# Editing an antibody against a cupin domain protein

Our target was the (S)-ureidoglycine aminohydrolase cupin domain-containing protein from Alphaproteobacteria.

Target sequence: MSAPETGLFNPNPSDNWKPVEGSPTMKTWLEFQTADKTMVTGTWHSTTGTWHSENTPYHEYIYLIAGAIELTADGGETVSVKAGDAFMVEAGFTGTWKVTEPVQKRFCLRLA

Starting antibody Fv, with each chain numbered sequentially: VH: QITLKESGPTLVKPTQTLTLTCTFSGFSIDEVKVAGSWIRQPPGKALEWLASIFPMNLKSYNPSLKSRLTVTKDTSKNQVVLTMTNMDPVDTATYYCARLRSYPFDYWGQGTLVTVSS VL: DIQMTQSPSSLSTSVGDRVTITCRASQDIDDYLAWYQQKPGKAPKLLIYDADKLESGVASRFSGSGSGTDFTFTISSLQPEDVATYFCQQGDLFPLTFGQGTKLEIK

A model of the two together, with the target as the first chain:
């Protein structure tokens, strides 16, 4: 079992995201990396507003600690998630993240 | 001891592609708490952040230059590489690599002056 | 983009004097503000981060203060080796942006 590693990136360490409603901001901590460097885990915060994510470069398993999000794939239906929910966003996802209550999420990434 | 060193051409012609390499010593570029970065400084002007490359090959680019920039890393060589296309005389600057710790750059290379002229 | 404006653009003062340089952000950046020293022909050196925290190995005569949009960098007693250009950098949002610098000279 790996010990925690903390690497704050303020601002976000990825540029496939852009704000599309309001003025949301995010912060990302990369905390744990597997020894073979195939997976990283961490924490993400976002204020309210809407992000668009284009062609997500990883599979992301998420547990939502706080807040609420409406996730909509471009051309698709909206799925609502809230604190206590766990879900997967697969690589290639293109769509919006509407943060309706300030979010804290734990995540695990694996590159596609 | 942490050191960063830029390498690459010092003279390029307009329209050519610039490729610069930064070699890191004293830490691994693949550590989760740091990122490799490129910043430039035109003569007598302010520093301009160009790009950063993070763990898991995640990247951020200055949006004003994004269509011209590519940053990659080779963790086996502990190197980060910047490619900038369609160089123009206004791109003449000293190019630095630096280590991003959260948001400040805690270690910098010595810099390399790249002159773009016919 | 967040613009960073420094004042003054240049400053000439005497050894032993207190030096004050200001930096203003175009929007609230909380305390995500760093200060650098750059001597002629050299790379920048990080002095202050998070507005008021001294980087390890940096002399205690350097200090910083402020939050939000208005920030101050201070040298409590100017030394000959402090001749350099000083500049701020915000770290709240990409693109990371720098002030234009303040050139410090000794009379």
């Amino acid at each position: 079992m790996s010990a925690p590693e903390t690497g704050l990136f303020n601002p976000n360490p990825s540029d496939n995201w852009k704000p599309v409603e309001g003025s949301p901001t995010m912060k990302t901590w990369l905390e744990f990396q597997t020894a073979d460097k195939t997976m990283v885990t961490g924490t993400w915060h976002s204020t309210t507003g809407t992000w668009h994510s284009e062609n997500t470069p990883y599979h992301e398993y998420i547990y939502l600690i706080a807040g609420a999000i409406e996730l909509t794939a471009d051309g698709g239906e909206t799925v609502s998630v809230k604190a206590g929910d766990a879900f997967m966003v697969e690589a290639g996802f293109t769509g919006t993240w509407k943060v309706t209550e300030p979010v804290q999420k734990r995540f695990c990434l694996r590159l596609a | 001891q942490i050191t960063l060193k830029e390498s690459g051409p010092t003279l390029v012609k307009p329209t050519q592609t610039l490729t610069l390499t930064c070699t890191f010593s004293g830490f691994s570029i693949d550590e989760v708490k740091v990122a490799g970065s490129w910043i430039r400084q035109p003569p007598g002007k302010a520093l301009e952040w160009l790009a950063s490359i993070f763990p898991m090959n995640l990247k951020s680019y200055n949006p004003s230059l994004k269509s011209r920039l590519t940053v990659t890393k080779d963790t086996s060589k502990n190197q980060v590489v910047l490619t900038m296309t369609n160089m123009d005389p206004v791109d003449t600057a000293t190019y630095y690599c630096a280590r991003l710790r959260s948001y400040p750059f805690d270690y910098w290379g010595q810099g390399t002056l790249v002159t773009v002229s016919s | 983009d967040i613009q960073m404006t420094q004042s003054p653009s240049s400053l000439s003062t005497s050894v032993g004097d207190r030096v004050t340089i200001t930096c203003r952000a175009s929007q609230d950046i909380d305390d995500y503000l760093a200060w650098y020293q750059q001597k002629p022909g050299k790379a920048p050196k990080l002095l202050i981060y998070d507005a008021d925290k001294l980087e390890s190995g940096v002399a205690s005569r350097f200090s910083g203060s402020g939050s939000g949009t208005d920030f101050t960098f201070t040298i409590s007693s100017l030394q000959p080796e402090d001749v350099a250009t000083y500049f701020c950098q915000q770290g709240d949002l990409f693109p990371l942006t720098f002030g234009q610098g303040t050139k410090l000279e000794i009379k």

Every structure and every effect on binding here came from computer prediction, and none was measured.

## 1. Light-chain Y32F

Light-chain Y32F seemed to leave predicted affinity intact. This CDR-L1 tyrosine lay against target N10 and K27 and hydrogen-bonded to the lysine. Phenylalanine kept the packing without the bond, while heavy-chain K33 gained a salt bridge to target E5. The hydroxyl looked dispensable, but the starting design stayed.

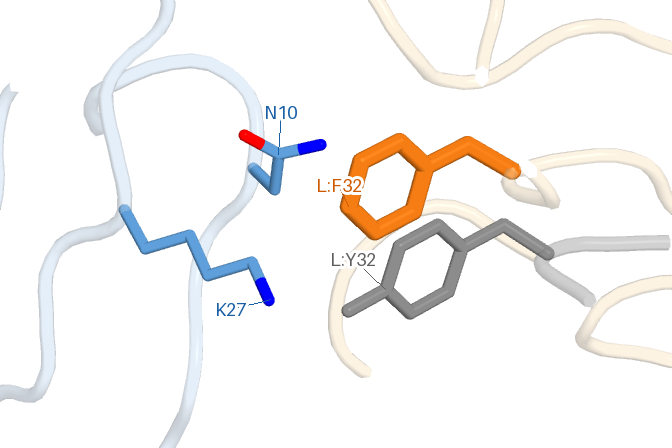
Light-chain Y32F beside target N10 and K27, with the old side chain gray, the new one orange and target residues blue. These views use one predicted model apiece and draw its polar contacts as dashes; the description keeps to bonds found in a majority of the models.

## 2. Light-chain Y32L

The light-chain Y32L mutant was predicted to bind about as strongly as the best design so far. Leucine lost target K27 and only grazed N10, so even the ring apparently mattered little in this pose. Tyrosine remained.

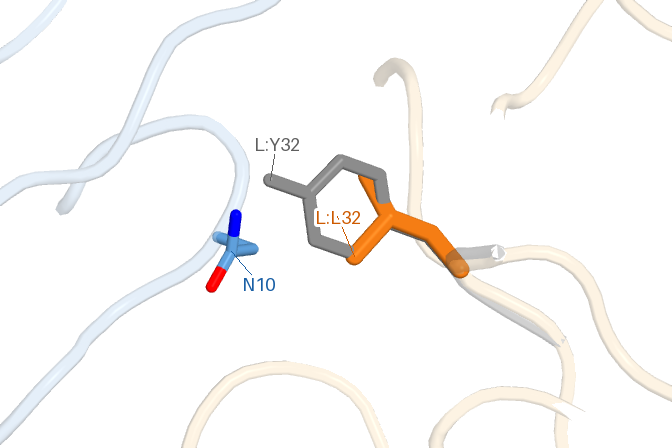
Light-chain Y32L near target N10, with the old binder superimposed on the new pose.

## 3. Heavy-chain K59H

Built into the best design so far, heavy-chain K59H preserved modelled binding. The CDR-H2 lysine shared a backbone-to-backbone hydrogen bond with target D15, whereas histidine merely brushed P13, S14 and D15. Losing that bond had no clear cost, and the edit was set aside.

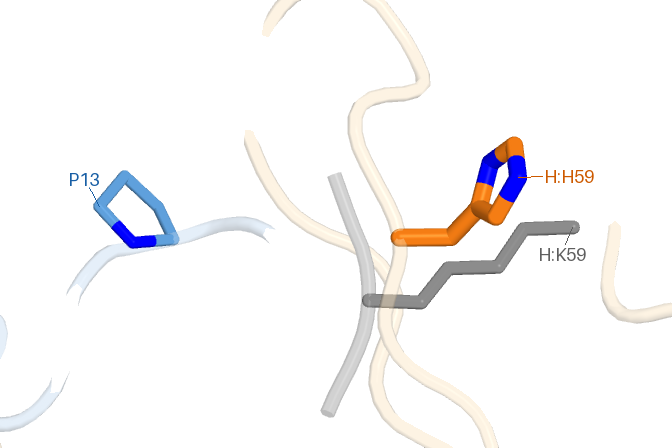
Heavy-chain K59H beside target P13.

## 4. Light-chain F94D

When the binder took on light-chain F94D, the result was an improvement in predicted binding, and the edit was carried forward. In CDR-L3, phenylalanine had rested on target P11; aspartate met N12 and P13.

Notice that the whole pose moved. Heavy-chain W49 reached target N12, and heavy-chain F54 traded target F9 and P13 for L8 and N10. A smaller, polar residue may have let this target loop settle differently, so the benefit need not have been local.

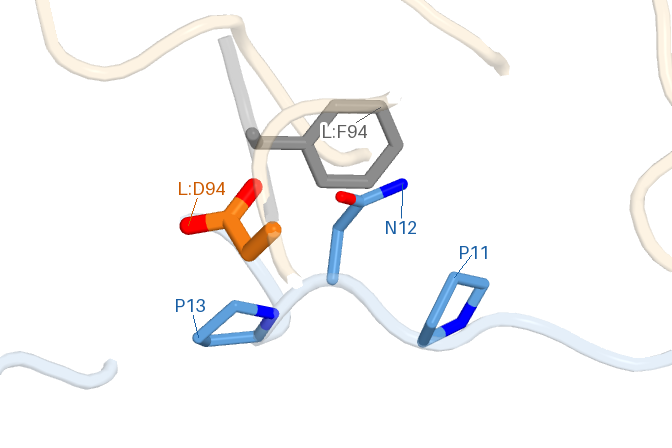
Light-chain F94D with target P11, N12 and P13.

## 5. Light-chain L93I

With light-chain L93I, the modelled binder appeared to hold the target about as tightly. Both side chains leaned on target T25 from CDR-L3, suggesting little preference between these similar hydrophobic shapes. Leucine stayed.

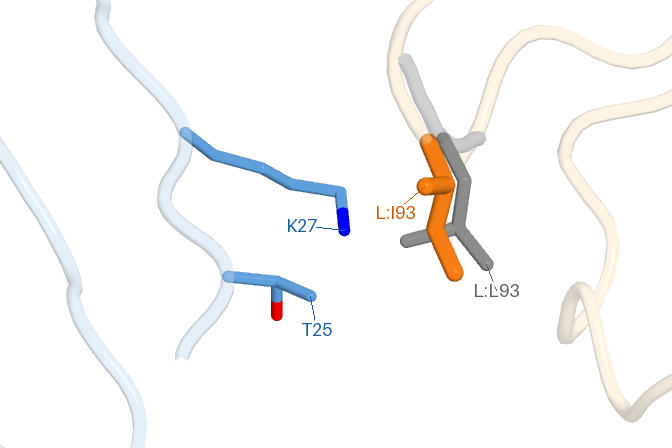
Light-chain L93I near target T25 and K27.

## 6. Light-chain D92A

For light-chain D92A, the computed verdict on binding was unfavorable, and the edit was dropped. This CDR-L3 aspartate held target K27 through a salt bridge and a hydrogen bond from its own backbone. Alanine lost both and just skimmed target P11. The lysine probably needed a polar partner.

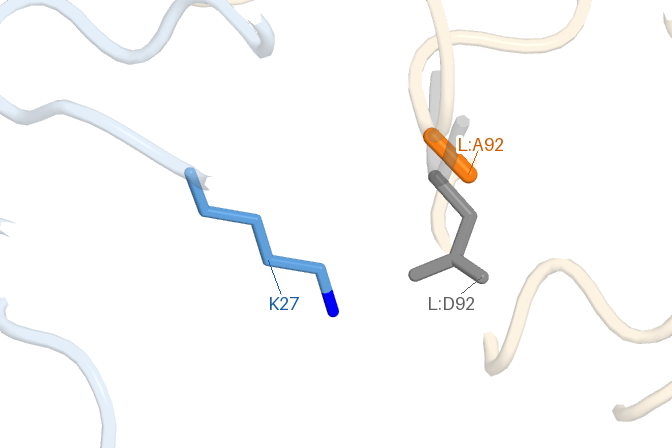
Light-chain D92A beside target K27.

## 7. Light-chain D92Q

Light-chain D92Q seemed to maintain predicted affinity, and it was not adopted. Glutamine kept the backbone bond to target K27 and replaced the salt bridge with a hydrogen bond. Comparing this with alanine, we can infer that polar bonding counted for more than the charge itself.

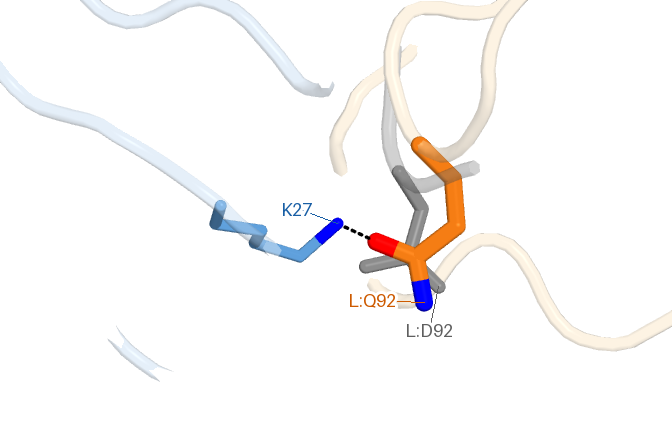
Light-chain D92Q beside target K27.

## 8. Heavy-chain S102D

The heavy-chain S102D mutant was expected to bind about as well as the best design so far. In CDR-H3, serine made only glancing contact with target L8 and F9. Aspartate pressed against F9 and hydrogen-bonded to its backbone, but the cost of stripping water from a charge may have offset that gain. Serine remained.

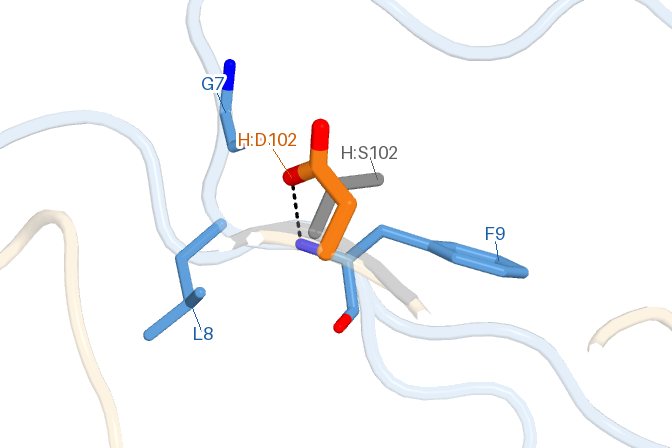
Heavy-chain S102D with target G7, L8 and F9.

## 9. Heavy-chain P55R

Placed in the best design so far, heavy-chain P55R sharply loosened predicted binding and was discarded. The CDR-H2 proline sat on target L8 and L30. Arginine left those leucines to hydrogen-bond with target Q33 and the backbone of K37, while neighboring heavy-chain M56 lost target T38 and M39. The new bonds apparently could not replace a compact hydrophobic fit.

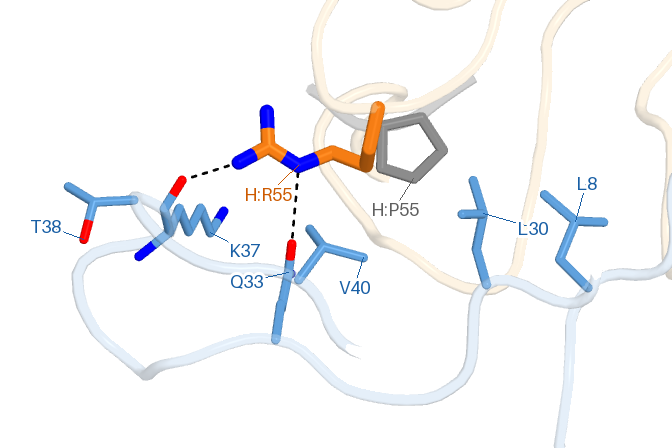
Heavy-chain P55R among target L8, L30, Q33, K37, T38 and V40.

## 10. Light-chain G91A

Once the binder took on light-chain G91A, computed binding improved, and this mutant became the best design so far. Local contacts did not explain why: both residues only grazed target F9 and P11. Elsewhere, heavy-chain A35 gained contact with target L8. Alanine may have steadied CDR-L3, since it allows less backbone freedom than glycine.

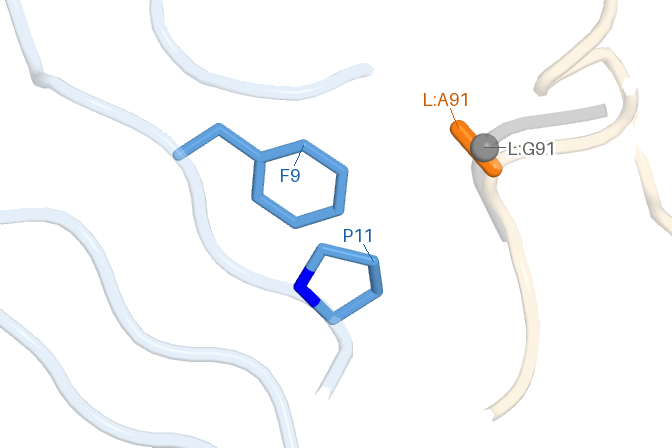
Light-chain G91A near target F9 and P11.

## 11. Heavy-chain V32I

With heavy-chain V32I, predicted binding appeared about as tight as before. In CDR-H1, isoleucine kept valine's contacts with target F32 and Q33 and also reached L30 and V40. Touching more of these strands brought no clear benefit, so valine stayed.

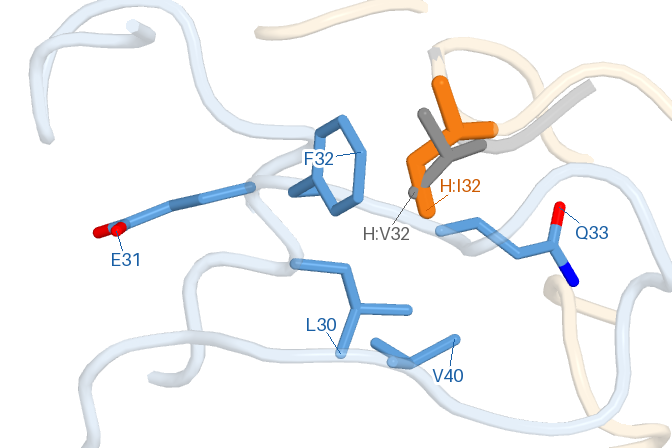
Heavy-chain V32I with target L30, E31, F32, Q33 and V40.

## 12. Heavy-chain S60Y

For heavy-chain S60Y, the binding prediction was strongly unfavorable, and the edit was rejected. Consider what this small CDR-H2 serine did: it hydrogen-bonded to target N10 and to the backbone of N12 and P13. Tyrosine lay against those residues and S14 but made none of the bonds. Its ring presumably carried the hydroxyl too far out.

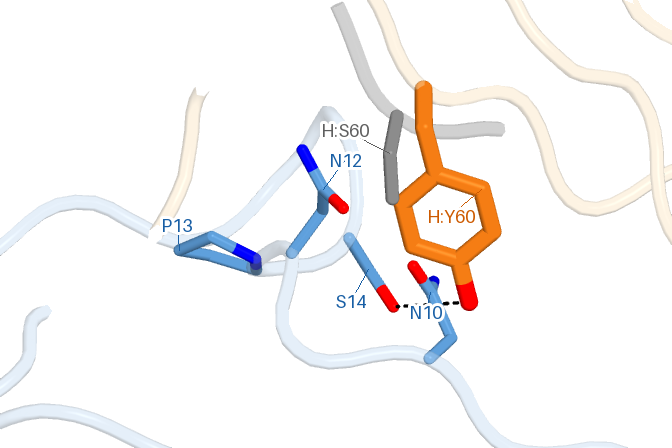
Heavy-chain S60Y beside target N10, N12, P13 and S14.

## 13. Heavy-chain S60A

Heavy-chain S60A seemed to diminish predicted affinity and was left behind. Alanine touched target N12 but lost serine's hydrogen bonds. Together, the two mutants suggested that those bonds mattered, and that tyrosine's bulk added a further penalty.

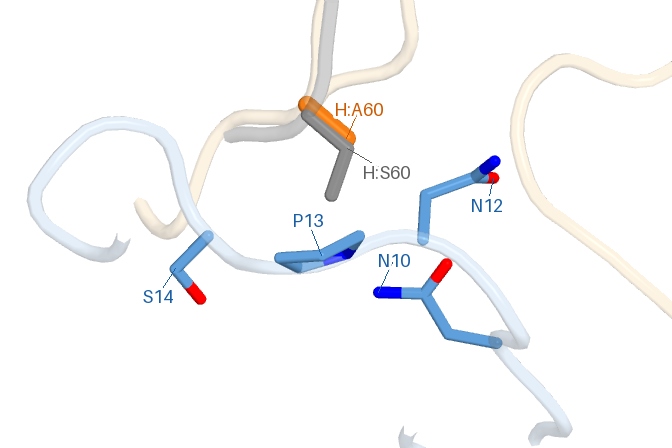
Heavy-chain S60A beside target N10, N12, P13 and S14.

## 14. Light-chain D92I

The light-chain D92I mutant was predicted to bind far less strongly than the best design so far, so aspartate stayed. Isoleucine gave up both links to target K27 and only brushed N10, T25 and M26. Heavy-chain S60 also lost its bond to target N10. Like alanine, isoleucine offered no polar group, and its branched bulk may have disturbed the surrounding fit.

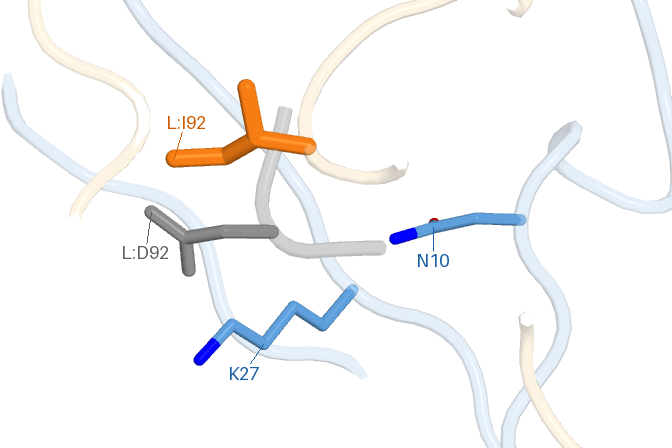
Light-chain D92I near target N10 and K27.

## 15. Heavy-chain L58V

Introduced into the best design so far, heavy-chain L58V loosened modelled binding and was not kept. The CDR-H2 leucine rested on target Y58, whereas valine hardly reached it or target S14. Heavy-chain S60 also lost its bond to the backbone of target N12. Valine was probably too short.

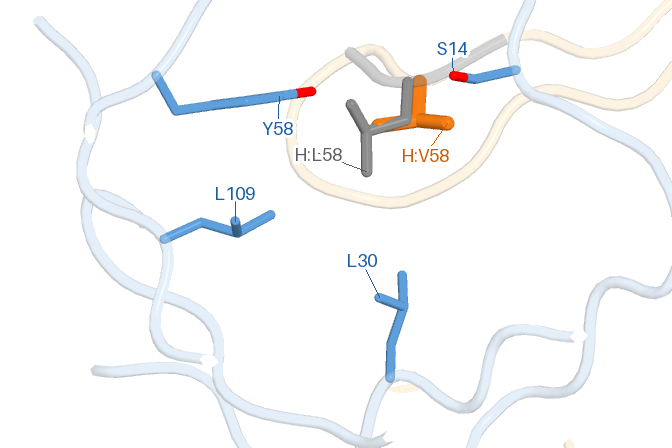
Heavy-chain L58V with target S14, L30, Y58 and L109.

## 16. Light-chain L96F

When the binder took on light-chain L96F, predicted binding improved, and the edit was kept. Both residues met target P11 from CDR-L3, so no new partner explained the gain. Aromatic rings often stack well on proline, and phenylalanine may have made more of the same contact.

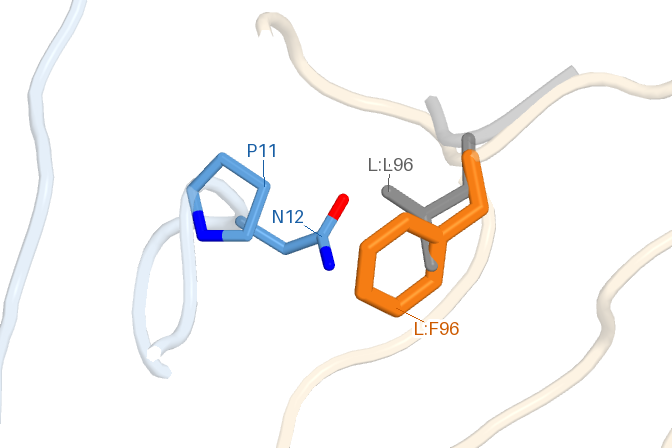
Light-chain L96F beside target P11 and N12.

## What the predictions favored

The best design overall carried light-chain G91A+F94D+L96F, all in CDR-L3, and was predicted to bind far better than the start.

Final sequence: VH: QITLKESGPTLVKPTQTLTLTCTFSGFSIDEVKVAGSWIRQPPGKALEWLASIFPMNLKSYNPSLKSRLTVTKDTSKNQVVLTMTNMDPVDTATYYCARLRSYPFDYWGQGTLVTVSS VL: DIQMTQSPSSLSTSVGDRVTITCRASQDIDDYLAWYQQKPGKAPKLLIYDADKLESGVASRFSGSGSGTDFTFTISSLQPEDVATYFCQQADLDPFTFGQGTKLEIK

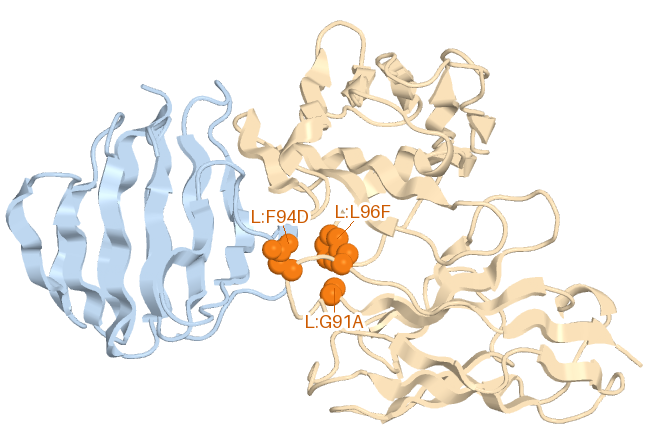
The final complex, with the target pale blue, the binder pale orange and side chains that differ from the start as orange spheres.

So what did this target want? Around its loop from N10 to P13, the predictions favored alanine at light-chain 91, a small polar aspartate at 94 and an aromatic ring at 96, with heavy-chain S60 supplying hydrogen bonds. Opposite target K27, they favored a polar partner at light-chain 92, either aspartate or glutamine.

On the strands, they favored hydrophobic packing from CDR-H2: compact heavy-chain P55 on target L8 and L30, and heavy-chain L58 reaching target Y58. Heavy-chain M56 also packed broadly, though it was never varied.

The things to avoid were a nonpolar residue at light-chain 92, a missing hydroxyl or a bulky ring at heavy-chain 60, a long charged residue at heavy-chain 55 and a shorter one at heavy-chain 58. Extra contacts alone did not ensure better predicted binding.